The target is a protein of the DUF305 family, and the binder is a 65-residue minibinder.

Target sequence: MHHGMAASPAATKPAPAPAPFVASSDRSFARLMDDAMAAMDAGMQAAPMNGDPGHDFVTMMLPHHQGAIDMAKAILLNNQDPELRNLALGIIAEQQNEINVMHAWLARHHDTKEKK

Starting binder: MSEFERNAKEVYKVLGEVAEELGVRTREEARELYEEALRNTGQEELLIYIDEAIEEYMEYLEEQQ

Predicted starting complex, target first:
Amino acid sequence: MHHGMAASPAATKPAPAPAPFVASSDRSFARLMDDAMAAMDAGMQAAPMNGDPGHDFVTMMLPHHQGAIDMAKAILLNNQDPELRNLALGIIAEQQNEINVMHAWLARHHDTKEKK
Amino acid sequence: MSEFERNAKEVYKVLGEVAEELGVRTREEARELYEEALRNTGQEELLIYIDEAIEEYMEYLEEQQ
Repeated sequence: MHHGMAASPAATKPAPAPAPFVASSDRSFARLMDDAMAAMDAGMQAAPMNGDPGHDFVTMMLPHHQGAIDMAKAILLNNQDPELRNLALGIIAEQQNEINVMHAWLARHHDTKEKK
Repeated sequence: MSEFERNAKEVYKVLGEVAEELGVRTREEARELYEEALRNTGQEELLIYIDEAIEEYMEYLEEQQ
């Protein structure tokens, strides 16, 4: 057998729901990064799309930003370098602010169907 | 409450979750973490709420005891 890849058409089986991200020191850095990637990818693939660029941008960017926050948490739990700590804390604060802005934008444009 | 204040509360909530995961236990440690996160990113305007955020974090820690 040259390739195990030929023996594992895992794609024939429905993809399991991604595990939720849990920031915990009980999990390895690699596990945390994999969990963050899986949750982000699933959210971006499931993002509702209606053809309006503003809506579609926001619904795609929400899970992307959450993934960046999750990865920043992963490095904070597993690294003591002060430069990476500063970067990761900054990522969390900035991207959470942007998530909040995007949610507010959706709420205004979801709850108001009136013409401008 | 304004969108700016609501945003500040949400950002500090996530930073408080990070603080707990990092083992932050004192007001001084919480202040240092919040300032570090908010000054690095141009989020300095949110610092006007820092004293309130610190007290909310300390109340949360007391409830866990």

The site is mostly helical, running from the target's Ile69 to Arg108, with Ala23 contributed by a loop. The binder meets it with its first two helices and a loop residue. Every structure and binding outcome here comes from computational prediction, with nothing measured at the bench.

## Arginine at 17

Glu17, in the binder's first helix, only grazes the target's Lys73. Would swapping glutamate 17 to arginine compromise the binder's hold? Yes, the predicted hold is weaker, and no reliable bound arrangement emerges. Placing a positive charge near a lysine may cause repulsion.

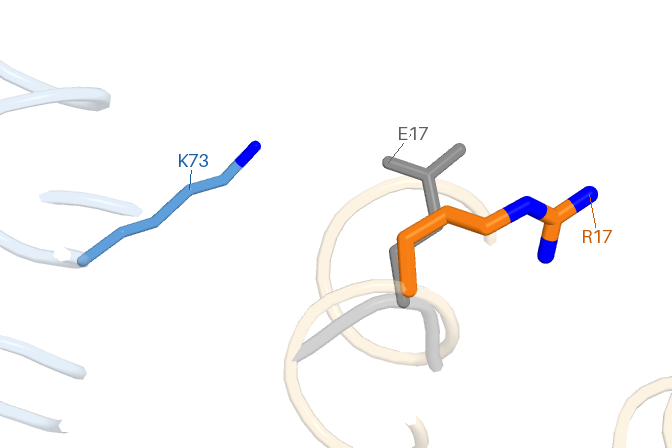
Glutamate 17 to arginine beside Lys73, with the old side chain gray, the new one orange and target residues blue. Each close-up shows one of several predicted models, with close polar atoms joined by dashes; a bond that most other predictions lack is treated as absent in the text.

## Arginine at 21

One turn along, Glu21 rests against the target's Ala23. Does the glutamate 21 to arginine variant hold on more tightly? Seemingly not; its predicted grip stays similar. Arginine hydrogen-bonds to the backbone of Ala23, while the binder's Glu3 loses its salt bridge to the target's Arg108, so the changes may offset each other.

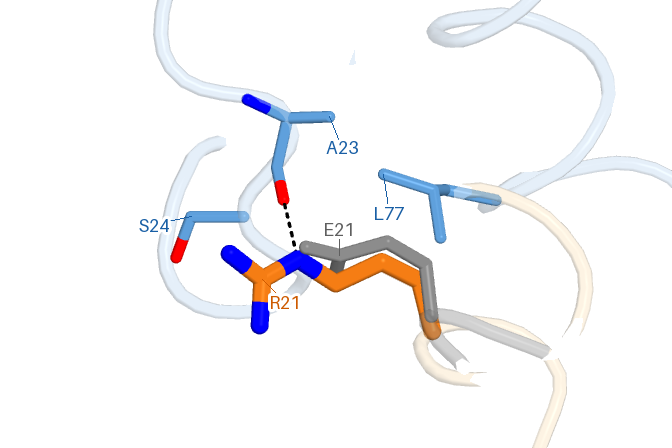
Glutamate 21 to arginine, with the target's Ala23, Ser24 and Leu77.

## Methionine at 37

Ala37, in the binder's second helix, sits against the target's Leu89. Is binding stronger or weaker after swapping alanine 37 to methionine? Far weaker, by prediction, and the binder cannot be placed with confidence. The helices probably approach too closely here to admit a long side chain.

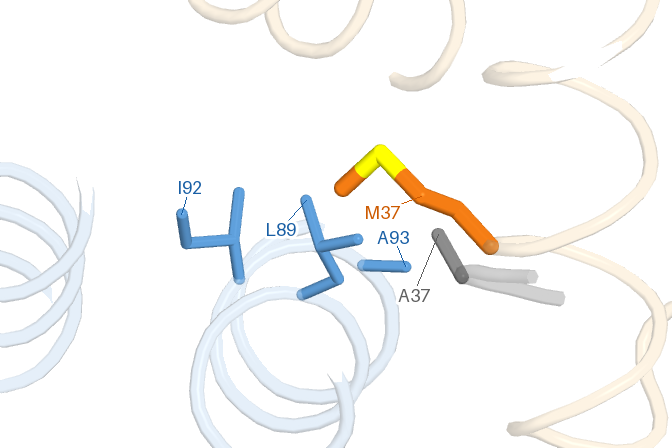
Alanine 37 to methionine, with the target's Leu89, Ile92 and Ala93.

## Isoleucine at 22

The first helix's Leu22 touches the target's Leu76. What does leucine 22 to isoleucine do to the bound state? Its computed stability is about the same. Isoleucine keeps the contact, suggesting that either hydrophobic shape serves, although the distant salt bridge from the binder's Glu3 drops out.

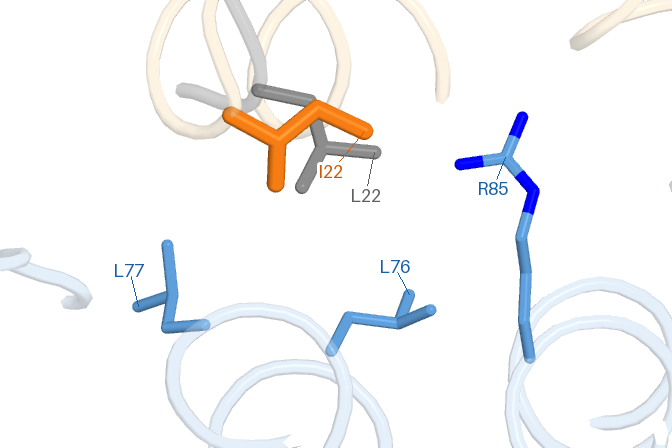
Leucine 22 to isoleucine, with the target's Leu76, Leu77 and Arg85.

## Lysine at 43

Gln43, in a binder loop, leans on the target's Asn97. Would glutamine 43 to lysine compromise the hold? Unlikely; the modelled hold hardly changes. Lysine touches both Asn97 and Glu94 on the target but forms no salt bridge, which may be why its charge adds little.

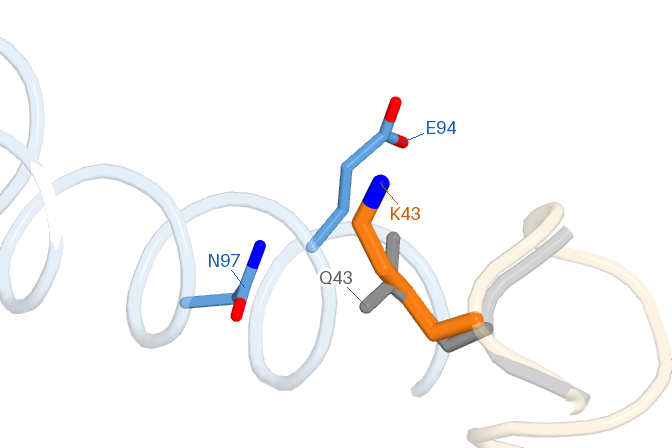
Glutamine 43 to lysine, with the target's Glu94 and Asn97.

## Methionine at 33

The second helix's Leu33 meets the target's Leu89. Does the leucine 33 to methionine variant grip more tightly? Apparently not; the prediction is much the same. Methionine also reaches Leu89, and one hydrophobic side chain seems to stand in for another of similar size.

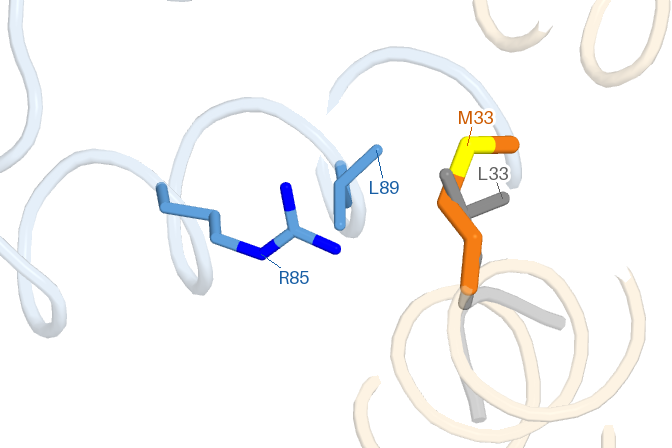
Leucine 33 to methionine, with the target's Arg85 and Leu89.

## Glutamine at 37

Alanine 37 to glutamine puts a polar side chain where a methyl group touches the target's Leu89. Stronger or weaker? Predicted binding is much weaker, with no dependable complex. Since greasy methionine and polar glutamine both fare badly, size is the likely problem.

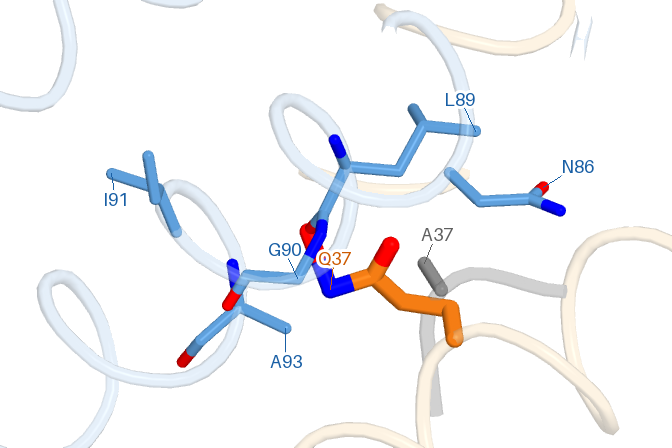
Alanine 37 to glutamine, with the target's Asn86, Leu89, Gly90, Ile91 and Ala93.

## Lysine at 18

Val18, in the binder's first helix, nestles against the target's Lys73 and Ile92. How does valine 18 to lysine affect the bound state? It is greatly destabilised in the prediction, leaving the binder's position uncertain. The swap probably forces a charge into a hydrophobic contact, right beside another positive charge.

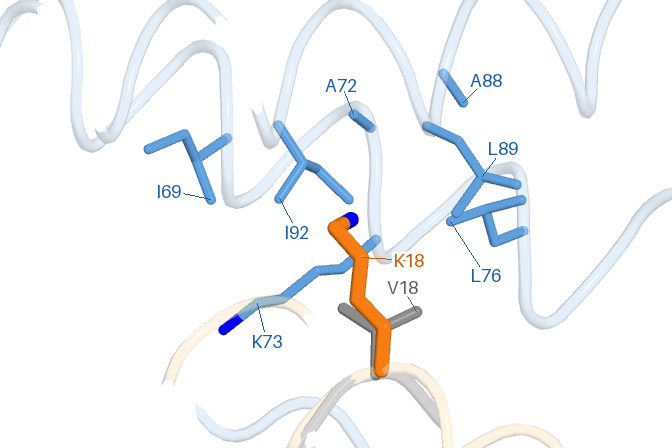
Valine 18 to lysine, laid onto the earlier design's pose, with target residues including Lys73, Leu76, Leu89 and Ile92.

## Alanine at 41

Thr41, in the binder's second helix, lies over the target's Gly90 and Glu94. Would threonine 41 to alanine compromise the hold? Unlikely; the hold is predicted to tighten, and this variant replaces the start as the working design.

Alanine keeps both contacts and adds the target's Ala93, though the binder's Glu36 loses its packing against the target's Arg85. Glycine and alanine make a flat patch on the target helix, and a smaller, unbranched partner probably settles onto it more easily.

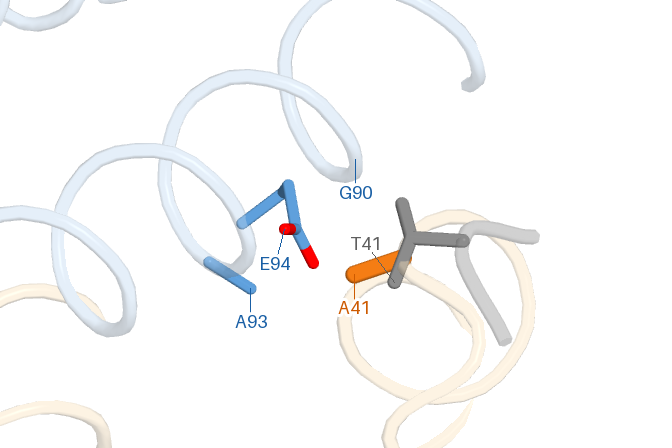
Threonine 41 to alanine, with the target's Gly90, Ala93 and Glu94.

## Alanine at 40

Next door, the binder's Asn40 touches the target's Asn86. Does the asparagine 40 to alanine variant hold on more tightly? Seemingly yes, by a large predicted margin, and the swap joins Ala41 in the working design.

Alanine still touches Asn86, and the binder's Glu21 now meets the target's Lys73 and forms a salt bridge with it. The binder's Glu36 and Gln43 lose packing against the target's Asn86 and Asn97, respectively. These scattered changes suggest that trimming the side chain lets the whole binder reseat.

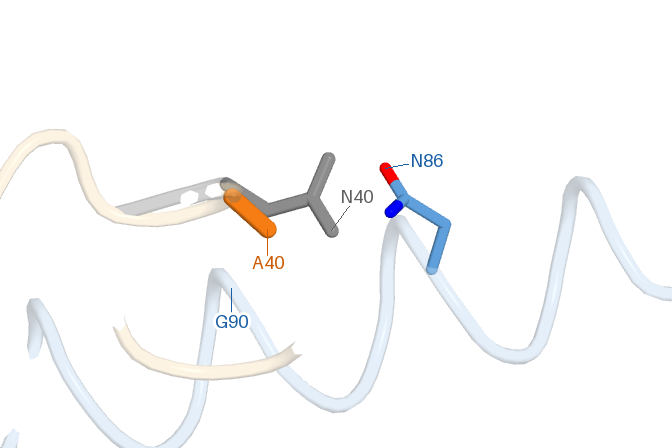
Asparagine 40 to alanine, with the target's Asn86 and Gly90.

## Threonine at 40

The new Ala40 rests on the target's Asn86. Is binding stronger or weaker with alanine 40 to threonine? Much weaker, as computed, even though threonine hydrogen-bonds to Asn86 and also reaches the target's Gly90.

The binder's Glu21 loses its contact and salt bridge with the target's Lys73, and its Gln43 trades a hydrogen bond to the target's Glu94 for contact with Asn97. The branched side chain may prop the helices apart, costing more than its hydrogen bond returns.

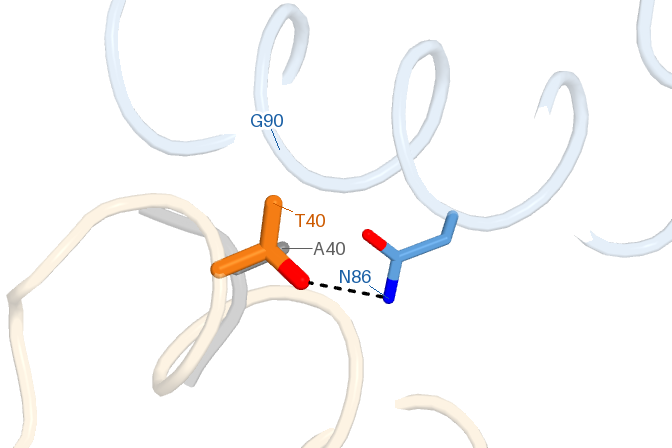
Alanine 40 to threonine, with the target's Asn86 and Gly90.

## Isoleucine at 41

The working design's Ala41 covers the target's Gly90, Ala93 and Glu94. What is the impact of alanine 41 to isoleucine? The modelled bound state is strongly destabilised.

Isoleucine touches the same three residues, but the first helix's contacts change. Its Glu3 and Val18 lose the target's Arg108 and Ile92, respectively, and its Glu21 moves from the target's Lys73 to Leu77. Like threonine, isoleucine branches close to the backbone, which probably hinders a snug fit.

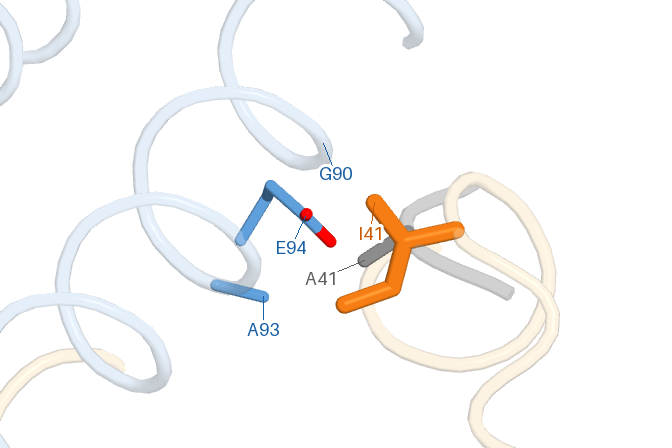
Alanine 41 to isoleucine, with the target's Gly90, Ala93 and Glu94.

## Tryptophan at 22, valine at 33

The binder's Leu22 and Leu33 touch the target's Leu76 and Leu89, respectively. Would leucine 22 to tryptophan, together with leucine 33 to valine, compromise the hold? Yes, it is expected to loosen.

Tryptophan contacts the target's Leu76, Arg85 and Leu89 and hydrogen-bonds to the Leu76 backbone, while valine scarcely reaches Leu89. The binder's Val18 parts from the target's Ile92, and its Glu21 from Lys73, salt bridge included. Crowding by the ring or a gap left by valine could be responsible, but neither swap is tested alone.

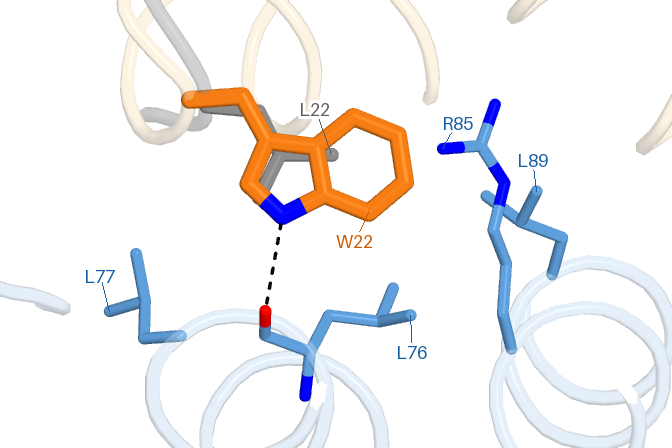
Leucine 22 to tryptophan, with the target's Leu76, Leu77, Arg85 and Leu89.

## Leucine at 21, serine at 41

The binder's Glu21 touches the target's Ala23 and forms a salt bridge with Lys73, while its Ala41 faces the target's Gly90, Ala93 and Glu94. Does pairing glutamate 21 to leucine with alanine 41 to serine tighten the grip? Seemingly yes; predicted binding improves, and both swaps enter the working design.

Leucine gives up the salt bridge but touches both neighbours, perhaps suiting the hydrocarbon stem of Lys73. Serine, still small, keeps all three contacts. The binder's Gln43 regains the target's Asn97 while losing packing with Ala93 and a hydrogen bond to Glu94. Because the swaps arrive together, neither can take the credit.

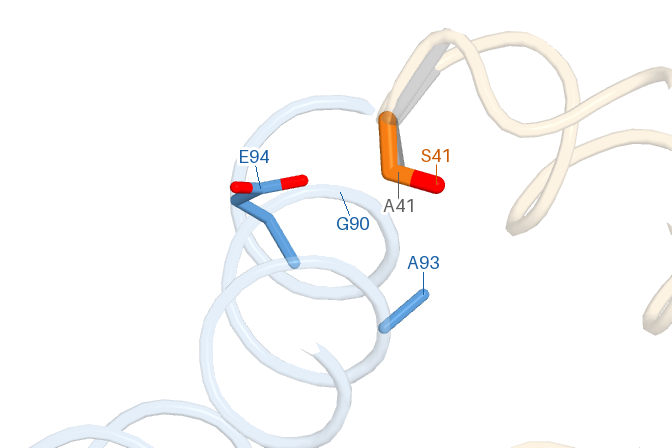
Alanine 41 to serine, with the target's Gly90, Ala93 and Glu94.

## Phenylalanine at 14

Val14, in the binder's first helix, fits against the target's Ile92 and Gln96. Does valine 14 to phenylalanine make binding stronger or weaker? Far weaker in the prediction, which yields no trustworthy placement. The ring is probably too large for the space valine occupies.

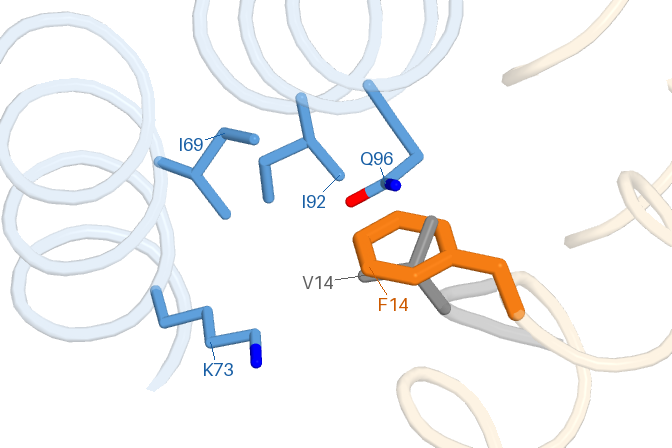
Valine 14 to phenylalanine, with the target's Ile69, Lys73, Ile92 and Gln96.

## Tryptophan at 21

The working design's Leu21 lies against the target's Ala23 and Lys73. How does leucine 21 to tryptophan change the bound state? It is predicted to be sharply destabilised. Tryptophan keeps both contacts and adds the target's Leu77, so the contacts do not explain the drop, though a broad, rigid ring may be hard to accommodate.

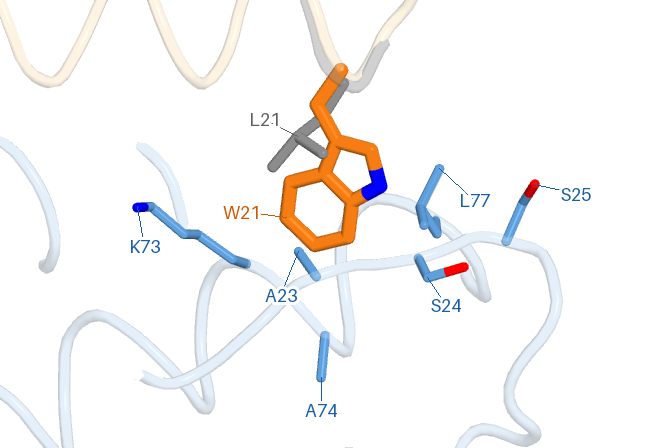
Leucine 21 to tryptophan, with target residues including Ala23, Lys73 and Leu77.

## What the target wants

The best design carries four swaps: glutamate 21 to leucine, asparagine 40 to alanine, and threonine 41 to alanine followed by alanine 41 to serine. With those three positions changed, it is predicted to bind far better than the start, through a confidently modelled interface.

Final binder: MSEFERNAKEVYKVLGEVAELLGVRTREEARELYEEALRASGQEELLIYIDEAIEEYMEYLEEQQ

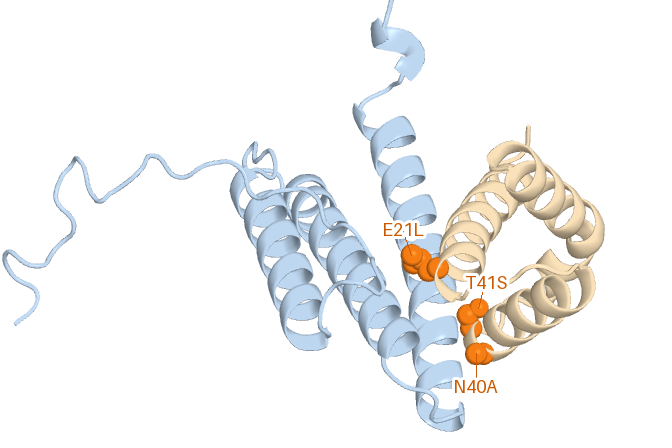
The final complex, with the target pale blue, the binder pale orange and side chains that differ from the start as orange spheres.

The predictions favor small side chains where the binder's second helix crosses the target from Asn86 to Glu94: alanine at 37 and 40, and alanine or serine at 41. Beside them, they favor modest hydrophobic residues, with valines 14 and 18 on the target's Ile92, leucine or isoleucine 22 on its Leu76, and leucine or methionine 33 on its Leu89. Leucine suits binder position 21, at least alongside Ser41.

Polar contacts surround this core. The binder's Glu3, Glu17 and Glu36 form salt bridges with the target's Arg108, Lys73 and Arg85, respectively, and its Asn7 hydrogen-bonds to the target's Asn97 and Asn100, though of these only position 17 is varied.

The predictions argue against positive charge at binder positions 17 and 18, large rings at 14 and 21, long side chains at 37, and bulk or branching at 40 and 41. On this surface, a close fit appears to matter more than added contacts.